# Fitting an antibody to a phage tail assembly chaperone

The surface this antibody covered was mostly helical, a mix of exposed hydrophobic side chains, acidic residues and lysines. It belonged to a Clostridiaceae protein annotated as phage tail assembly chaperone E, or 41 or 14.

The target, possibly one domain of that protein: MARKISVKPVERIELEFADGTKKDILFSAASVATLDEEFDGALKVVSKIQTQPYETGAKIIYAGMKVCDDSITLDEVKALTVEMPFDIIMELIEEFTNNLSKTMNKKDIGAFKKDFIKEILQNMK

The starting antibody Fv: VH: QVQLKQSGAELVRPGASVKLSCKASGYTFTANNINWLKKRPGQGLEWIARINPLKGESYYNENFKDKATLTAEKSSSNVYMQLSSLTSEDSAVYFCARLLAINLIWFAYLIDVWGTGTTVTVSS VL: DIVMTQSQKFMSTSGGDRVSITCKTSQNIGDDLAWFQQKPGQSPKLLIYSADSRYTGVSDRFTGSGSGTEFIFTISYAQSEDLADYFCHQLYEPPLTFGAGTKLELK

All structures and effects on binding were computed, not measured. Antibody residues carry HC (heavy chain) or LC (light chain), and unprefixed residues belong to the target. Numbering runs sequentially along each chain.

## Design 1: HC 101, 106 and 108

For the variant changing HC alanine 101 to glycine, HC tryptophan 106 to proline and HC alanine 108 to glycine, predicted affinity improved. It became the parent sequence.

Within CDR-H3, HC Gly101 gained a backbone hydrogen bond to Gln50, while HC Gly108 made no steady contact. HC Pro106 kept the tryptophan's contact with Ser101 but lost Thr97 and Met104. Meanwhile, HC Phe107 settled against Met104 and Ile109, and HC Leu100 reached Leu121. Glycine and proline may have reshaped the loop to suit these hydrophobic neighbours, though no substitution can be credited alone.

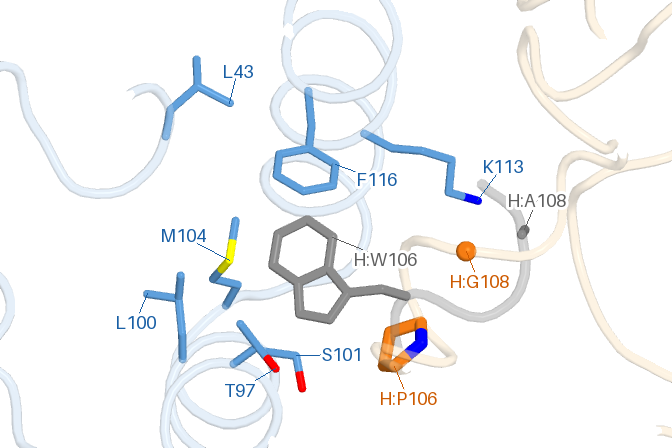
HC tryptophan 106 to proline and HC alanine 108 to glycine near Thr97, Ser101 and Met104, with old side chains gray, new ones orange and target residues blue. These views use one predicted model apiece and draw its polar contacts as dashes; the discussion ignores those that don't recur across predictions.

## Design 2: HC 101 and 103, LC 49

Here HC glycine 101 to serine, HC asparagine 103 to proline and LC tyrosine 49 to arginine were examined. Predicted binding diminished.

The antibody shifted on the target. HC Pro103 left Glu94 for Ile49, Ile93 and Thr97, and HC Leu104 gained packing. However, HC Ser101 lost the bond to Gln50, LC Arg49 lost Lys118, HC Asn52 lost its hydrogen bond to Glu94, and HC Leu100 left Ile120 and Leu121. The gains apparently did not cover these losses.

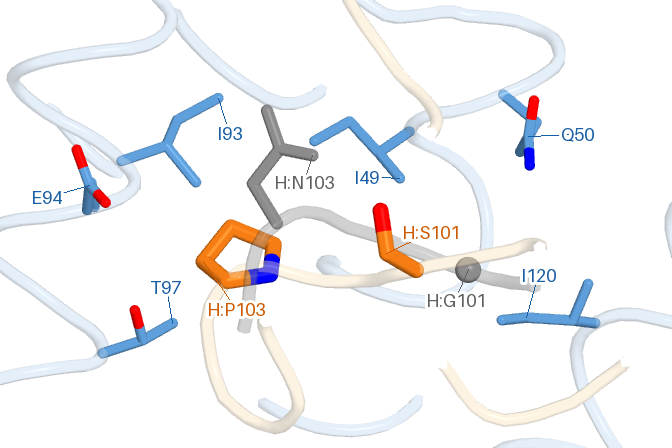
HC asparagine 103 to proline and HC glycine 101 to serine near Gln50, Glu94 and Thr97.

## Design 3: HC 30 and 101

When HC threonine 30 was changed to alanine and HC glycine 101 to threonine, the antibody was predicted to bind about equally well. The parent sequence stayed.

HC Ala30 rested against Phe86. HC Thr101 lost the backbone hydrogen bond to Gln50, but HC Leu100 formed one instead, which may have compensated.

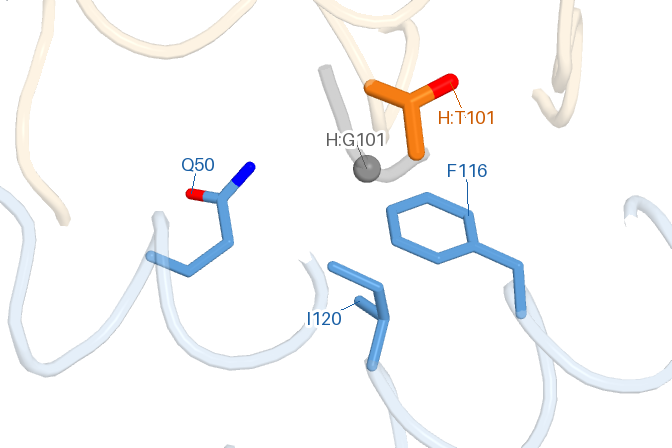
HC glycine 101 to threonine near Gln50, Phe116 and Ile120.

## Design 4: HC 109 and 110

The computation for HC tyrosine 109 to lysine with HC leucine 110 to phenylalanine gave weaker binding.

HC Phe110 still met Ile117, while HC Lys109 lost the tyrosine's glancing contact with Lys113. That target lysine gained HC Phe107 and LC Asp31 as partners but lost its hydrogen bond to the LC Leu91 backbone. Added positive charge or bulk could have unsettled it.

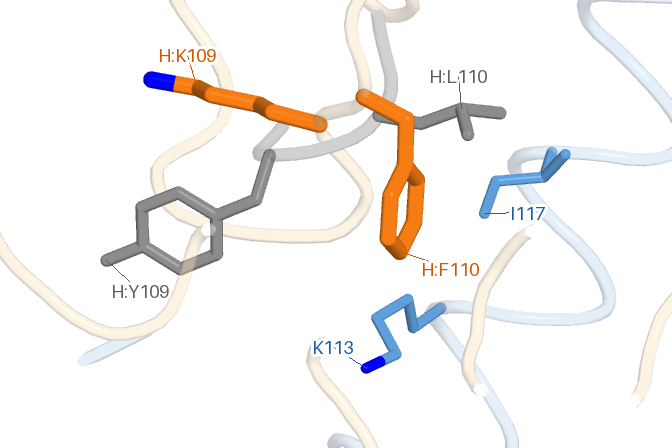
HC leucine 110 to phenylalanine and HC tyrosine 109 to lysine near Lys113 and Ile117.

## Design 5: HC 28 and LC 56

In the mutant combining HC threonine 28 to serine and LC threonine 56 to histidine, predicted binding was preserved. Neither substitution was kept.

HC Ser28 lay against Phe86 as threonine had, and LC 56 had no steady partner before or after. A new hydrogen bond from HC Thr30 to Asp87 brought no evident benefit.

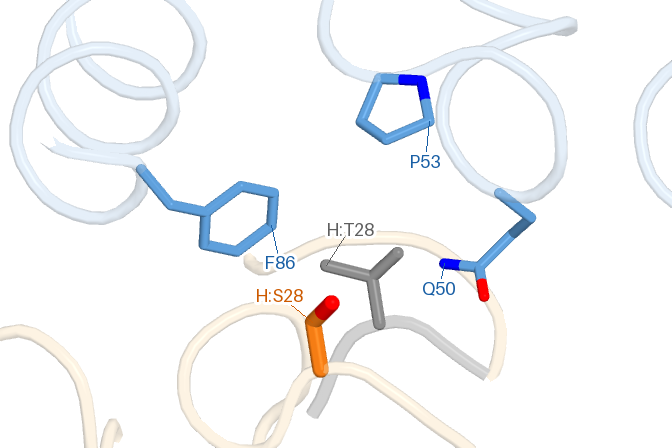
HC threonine 28 to serine near Gln50, Pro53 and Phe86.

## Design 6: HC 32 and 54, LC 91

The antibody bearing HC asparagine 32 to leucine, HC leucine 54 to phenylalanine and LC leucine 91 to glutamine underperformed the parent sequence in predicted binding.

HC Leu32 touched Gln50 but could not replace asparagine's hydrogen bond, and LC Gln91 lost the backbone bond to Lys113. HC Phe54 retained Asp87, Met90 and Glu91, yet nearby HC Asn52 lost its bond to Glu94. These polar losses plausibly explained the decline.

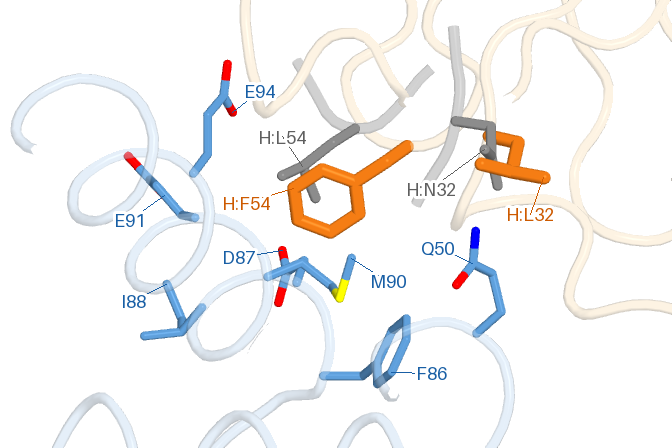
HC leucine 54 to phenylalanine and HC asparagine 32 to leucine near Gln50, Asp87, Met90 and Glu94.

## Design 7: HC 54 and 110

For the variant changing HC leucine 54 to phenylalanine and HC leucine 110 to threonine, predicted affinity declined.

HC Thr110 kept contact with Ile117. This time HC Phe54 left Asp87, Met90 and Glu91 and only grazed Phe86, and HC Asn52 again lost Glu94. The ring may fit this helix poorly, although it was never tested alone.

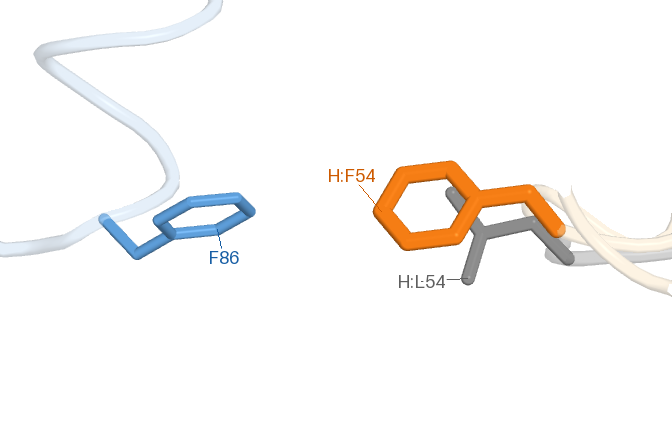
HC leucine 54 to phenylalanine near Phe86, with the old antibody overlaid on the new pose.

## Design 8: HC 28

Here HC threonine 28 to isoleucine was examined alone. It enhanced predicted binding and entered the parent sequence.

This CDR-H1 position kept Phe86 and now reached Pro53 too. Serine and threonine had behaved alike, suggesting that a longer, nonpolar side chain helped by spanning the two rings.

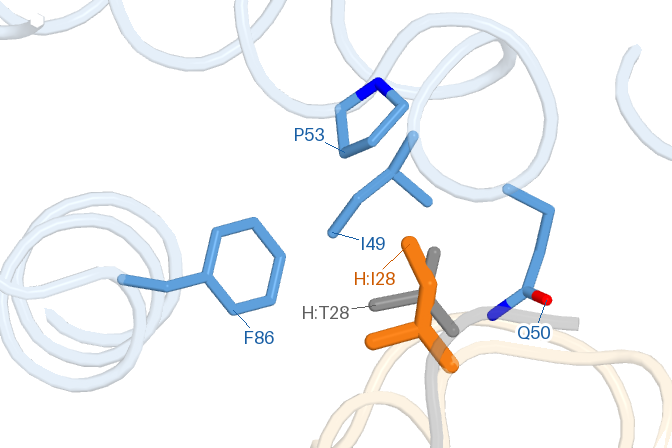
HC threonine 28 to isoleucine near Gln50, Pro53 and Phe86.

## Design 9: HC 107 and LC 52

With HC phenylalanine 107 changed to leucine and LC aspartate 52 to isoleucine, the antibody was expected to bind about as well. Neither was carried forward.

HC Leu107 kept Ile109 but gave up Ser101, Met104 and Phe112, and LC Ile52 lost a faint contact with Lys114. HC Asn103 also lost a hydrogen bond to Glu94. The contacts did not explain why this cost so little.

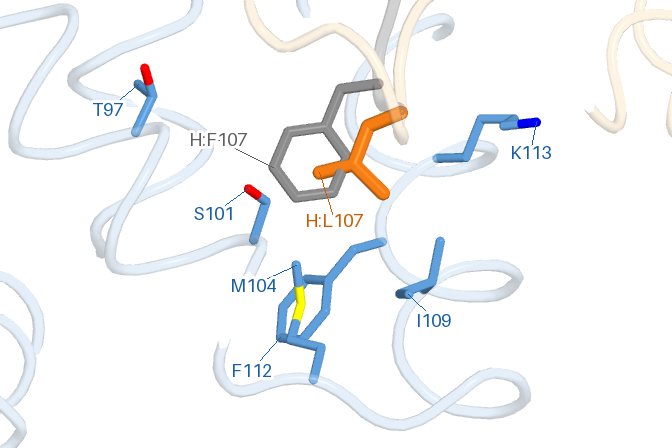
HC phenylalanine 107 to leucine near Ser101, Met104, Ile109 and Phe112.

## Design 10: HC 102 and LC 94

Computing HC isoleucine 102 to leucine with LC proline 94 to glutamate gave tighter binding. Both joined the parent sequence.

HC Leu102 occupied the same largely hydrophobic patch of Val46, Ile49, Thr97 and Phe116, and neither residue at LC 94 made steady contact. Elsewhere, HC Leu100 gained Met124 and LC Tyr49 gained Lys118, so the benefit may have been indirect.

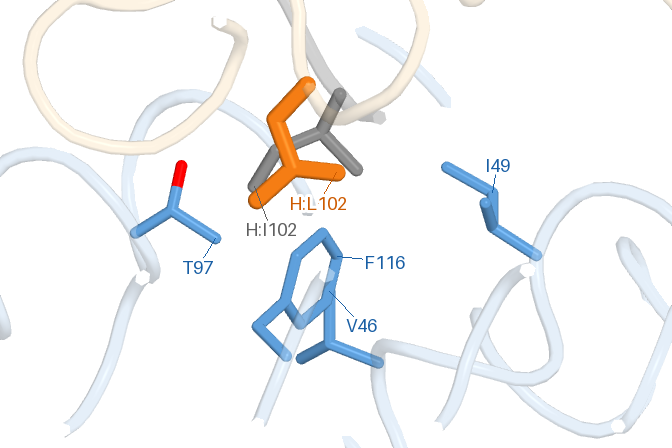
HC isoleucine 102 to leucine near Val46, Ile49, Thr97 and Phe116.

## Design 11: HC 30 and 109

In the mutant pairing HC threonine 30 to leucine with HC tyrosine 109 to threonine, modelled binding was enhanced. It became the parent sequence.

HC Leu30 packed against Phe86, which threonine had only brushed, while HC Thr109 largely withdrew from Lys113. Better coverage of the aromatic ring is a plausible cause, but either substitution could have contributed.

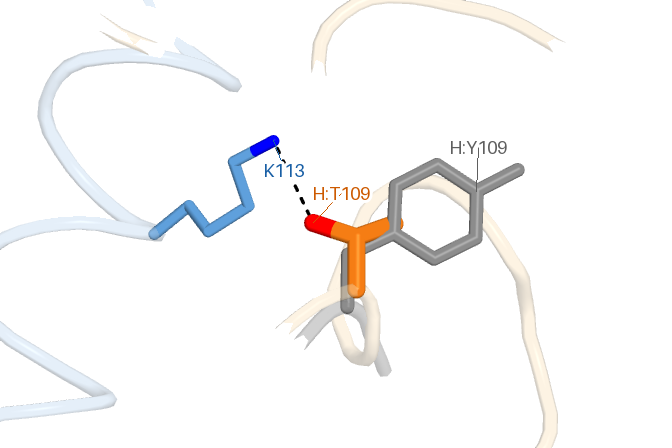
HC tyrosine 109 to threonine near Lys113.

## Design 12: HC 30 and 52

The antibody bearing HC leucine 30 to aspartate and HC asparagine 52 to phenylalanine was predicted to underperform the parent sequence.

HC Asp30 gave up Phe86 and placed a negative charge beside Asp87, probably repelling it. HC Phe52 touched Glu94 without asparagine's hydrogen bond, and HC Tyr27 and HC Ile28 lost interactions with Gln50. Both substitutions looked ill suited to this acidic stretch.

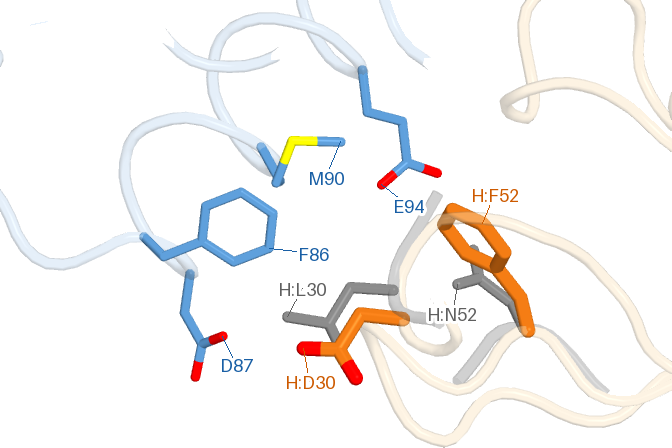
HC leucine 30 to aspartate and HC asparagine 52 to phenylalanine near Phe86, Asp87 and Glu94.

## Design 13: HC 31 and LC 53

For the variant changing HC alanine 31 to valine and LC serine 53 to aspartate, predicted affinity held steady. The parent sequence was retained.

Marginal contacts firmed up: HC Val31 nestled against Ile49, Gln50 and Met90, and LC Asp53 formed a salt bridge with Lys118. Why these added no clear advantage was not apparent.

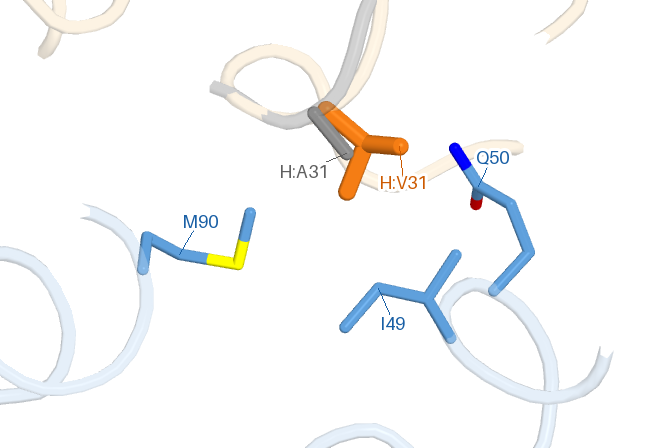
HC alanine 31 to valine near Ile49, Gln50 and Met90.

## Design 14: HC 105 and LC 31

Here HC isoleucine 105 to serine and LC aspartate 31 to glutamate were examined. Predicted binding was essentially unaffected, and neither was kept.

HC 105 had no steady target contact in either form. LC Glu31 maintained the salt bridge to Lys114, suggesting that either acid could serve.

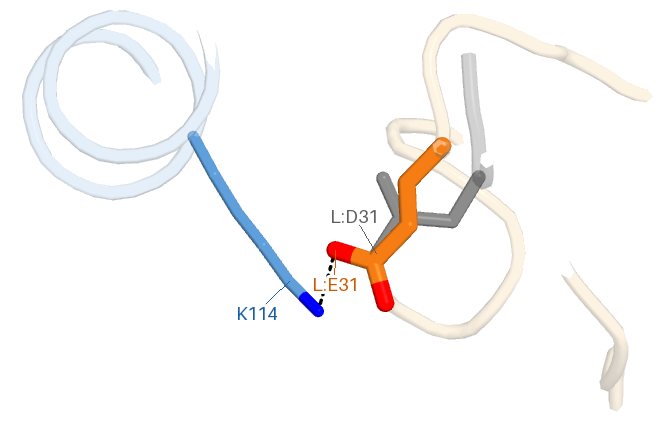
LC aspartate 31 to glutamate near Lys114.

## What this target wants

Design 11 was the best overall, with a confidently modelled interface and far better predicted binding than the start. It carried HC Ile28, HC Leu30, HC Gly101, HC Leu102, HC Pro106, HC Gly108, HC Thr109 and LC Glu94.

Its sequence: VH: QVQLKQSGAELVRPGASVKLSCKASGYIFLANNINWLKKRPGQGLEWIARINPLKGESYYNENFKDKATLTAEKSSSNVYMQLSSLTSEDSAVYFCARLLGLNLIPFGTLIDVWGTGTTVTVSS VL: DIVMTQSQKFMSTSGGDRVSITCKTSQNIGDDLAWFQQKPGQSPKLLIYSADSRYTGVSDRFTGSGSGTEFIFTISYAQSEDLADYFCHQLYEEPLTFGAGTKLELK

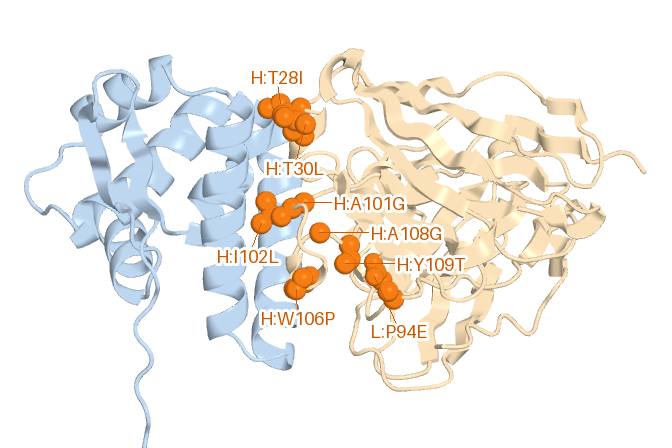
The final complex, with the target pale blue, the antibody pale orange and side chains that differ from the start as orange spheres.

The predictions favored aliphatic side chains around Pro53 and Phe86, most clearly at HC 28 and probably at HC 30. They also favored a CDR-H3 containing glycine and proline that presented hydrophobic residues: HC Leu100 to Ile120, HC Leu102 to Val46 and Phe116, and HC Leu110 to Ile117.

Polar contacts framed that packing. HC Asn32 bonded to Gln50 and HC Asn52 to Glu94, and every design that lost the latter bond fared worse. HC Lys55 and HC Lys74 paired with Glu94 and Asp87, while acids at LC 31, 32 and 52 faced Lys113 and Lys114.

Though drawn from combined substitutions, the predictions argued against an acid at HC 30, phenylalanine at HC 52, 54 or 110, and disturbing the LC 91 backbone bond to Lys113. They favored extending hydrophobic coverage while keeping these polar anchors in place.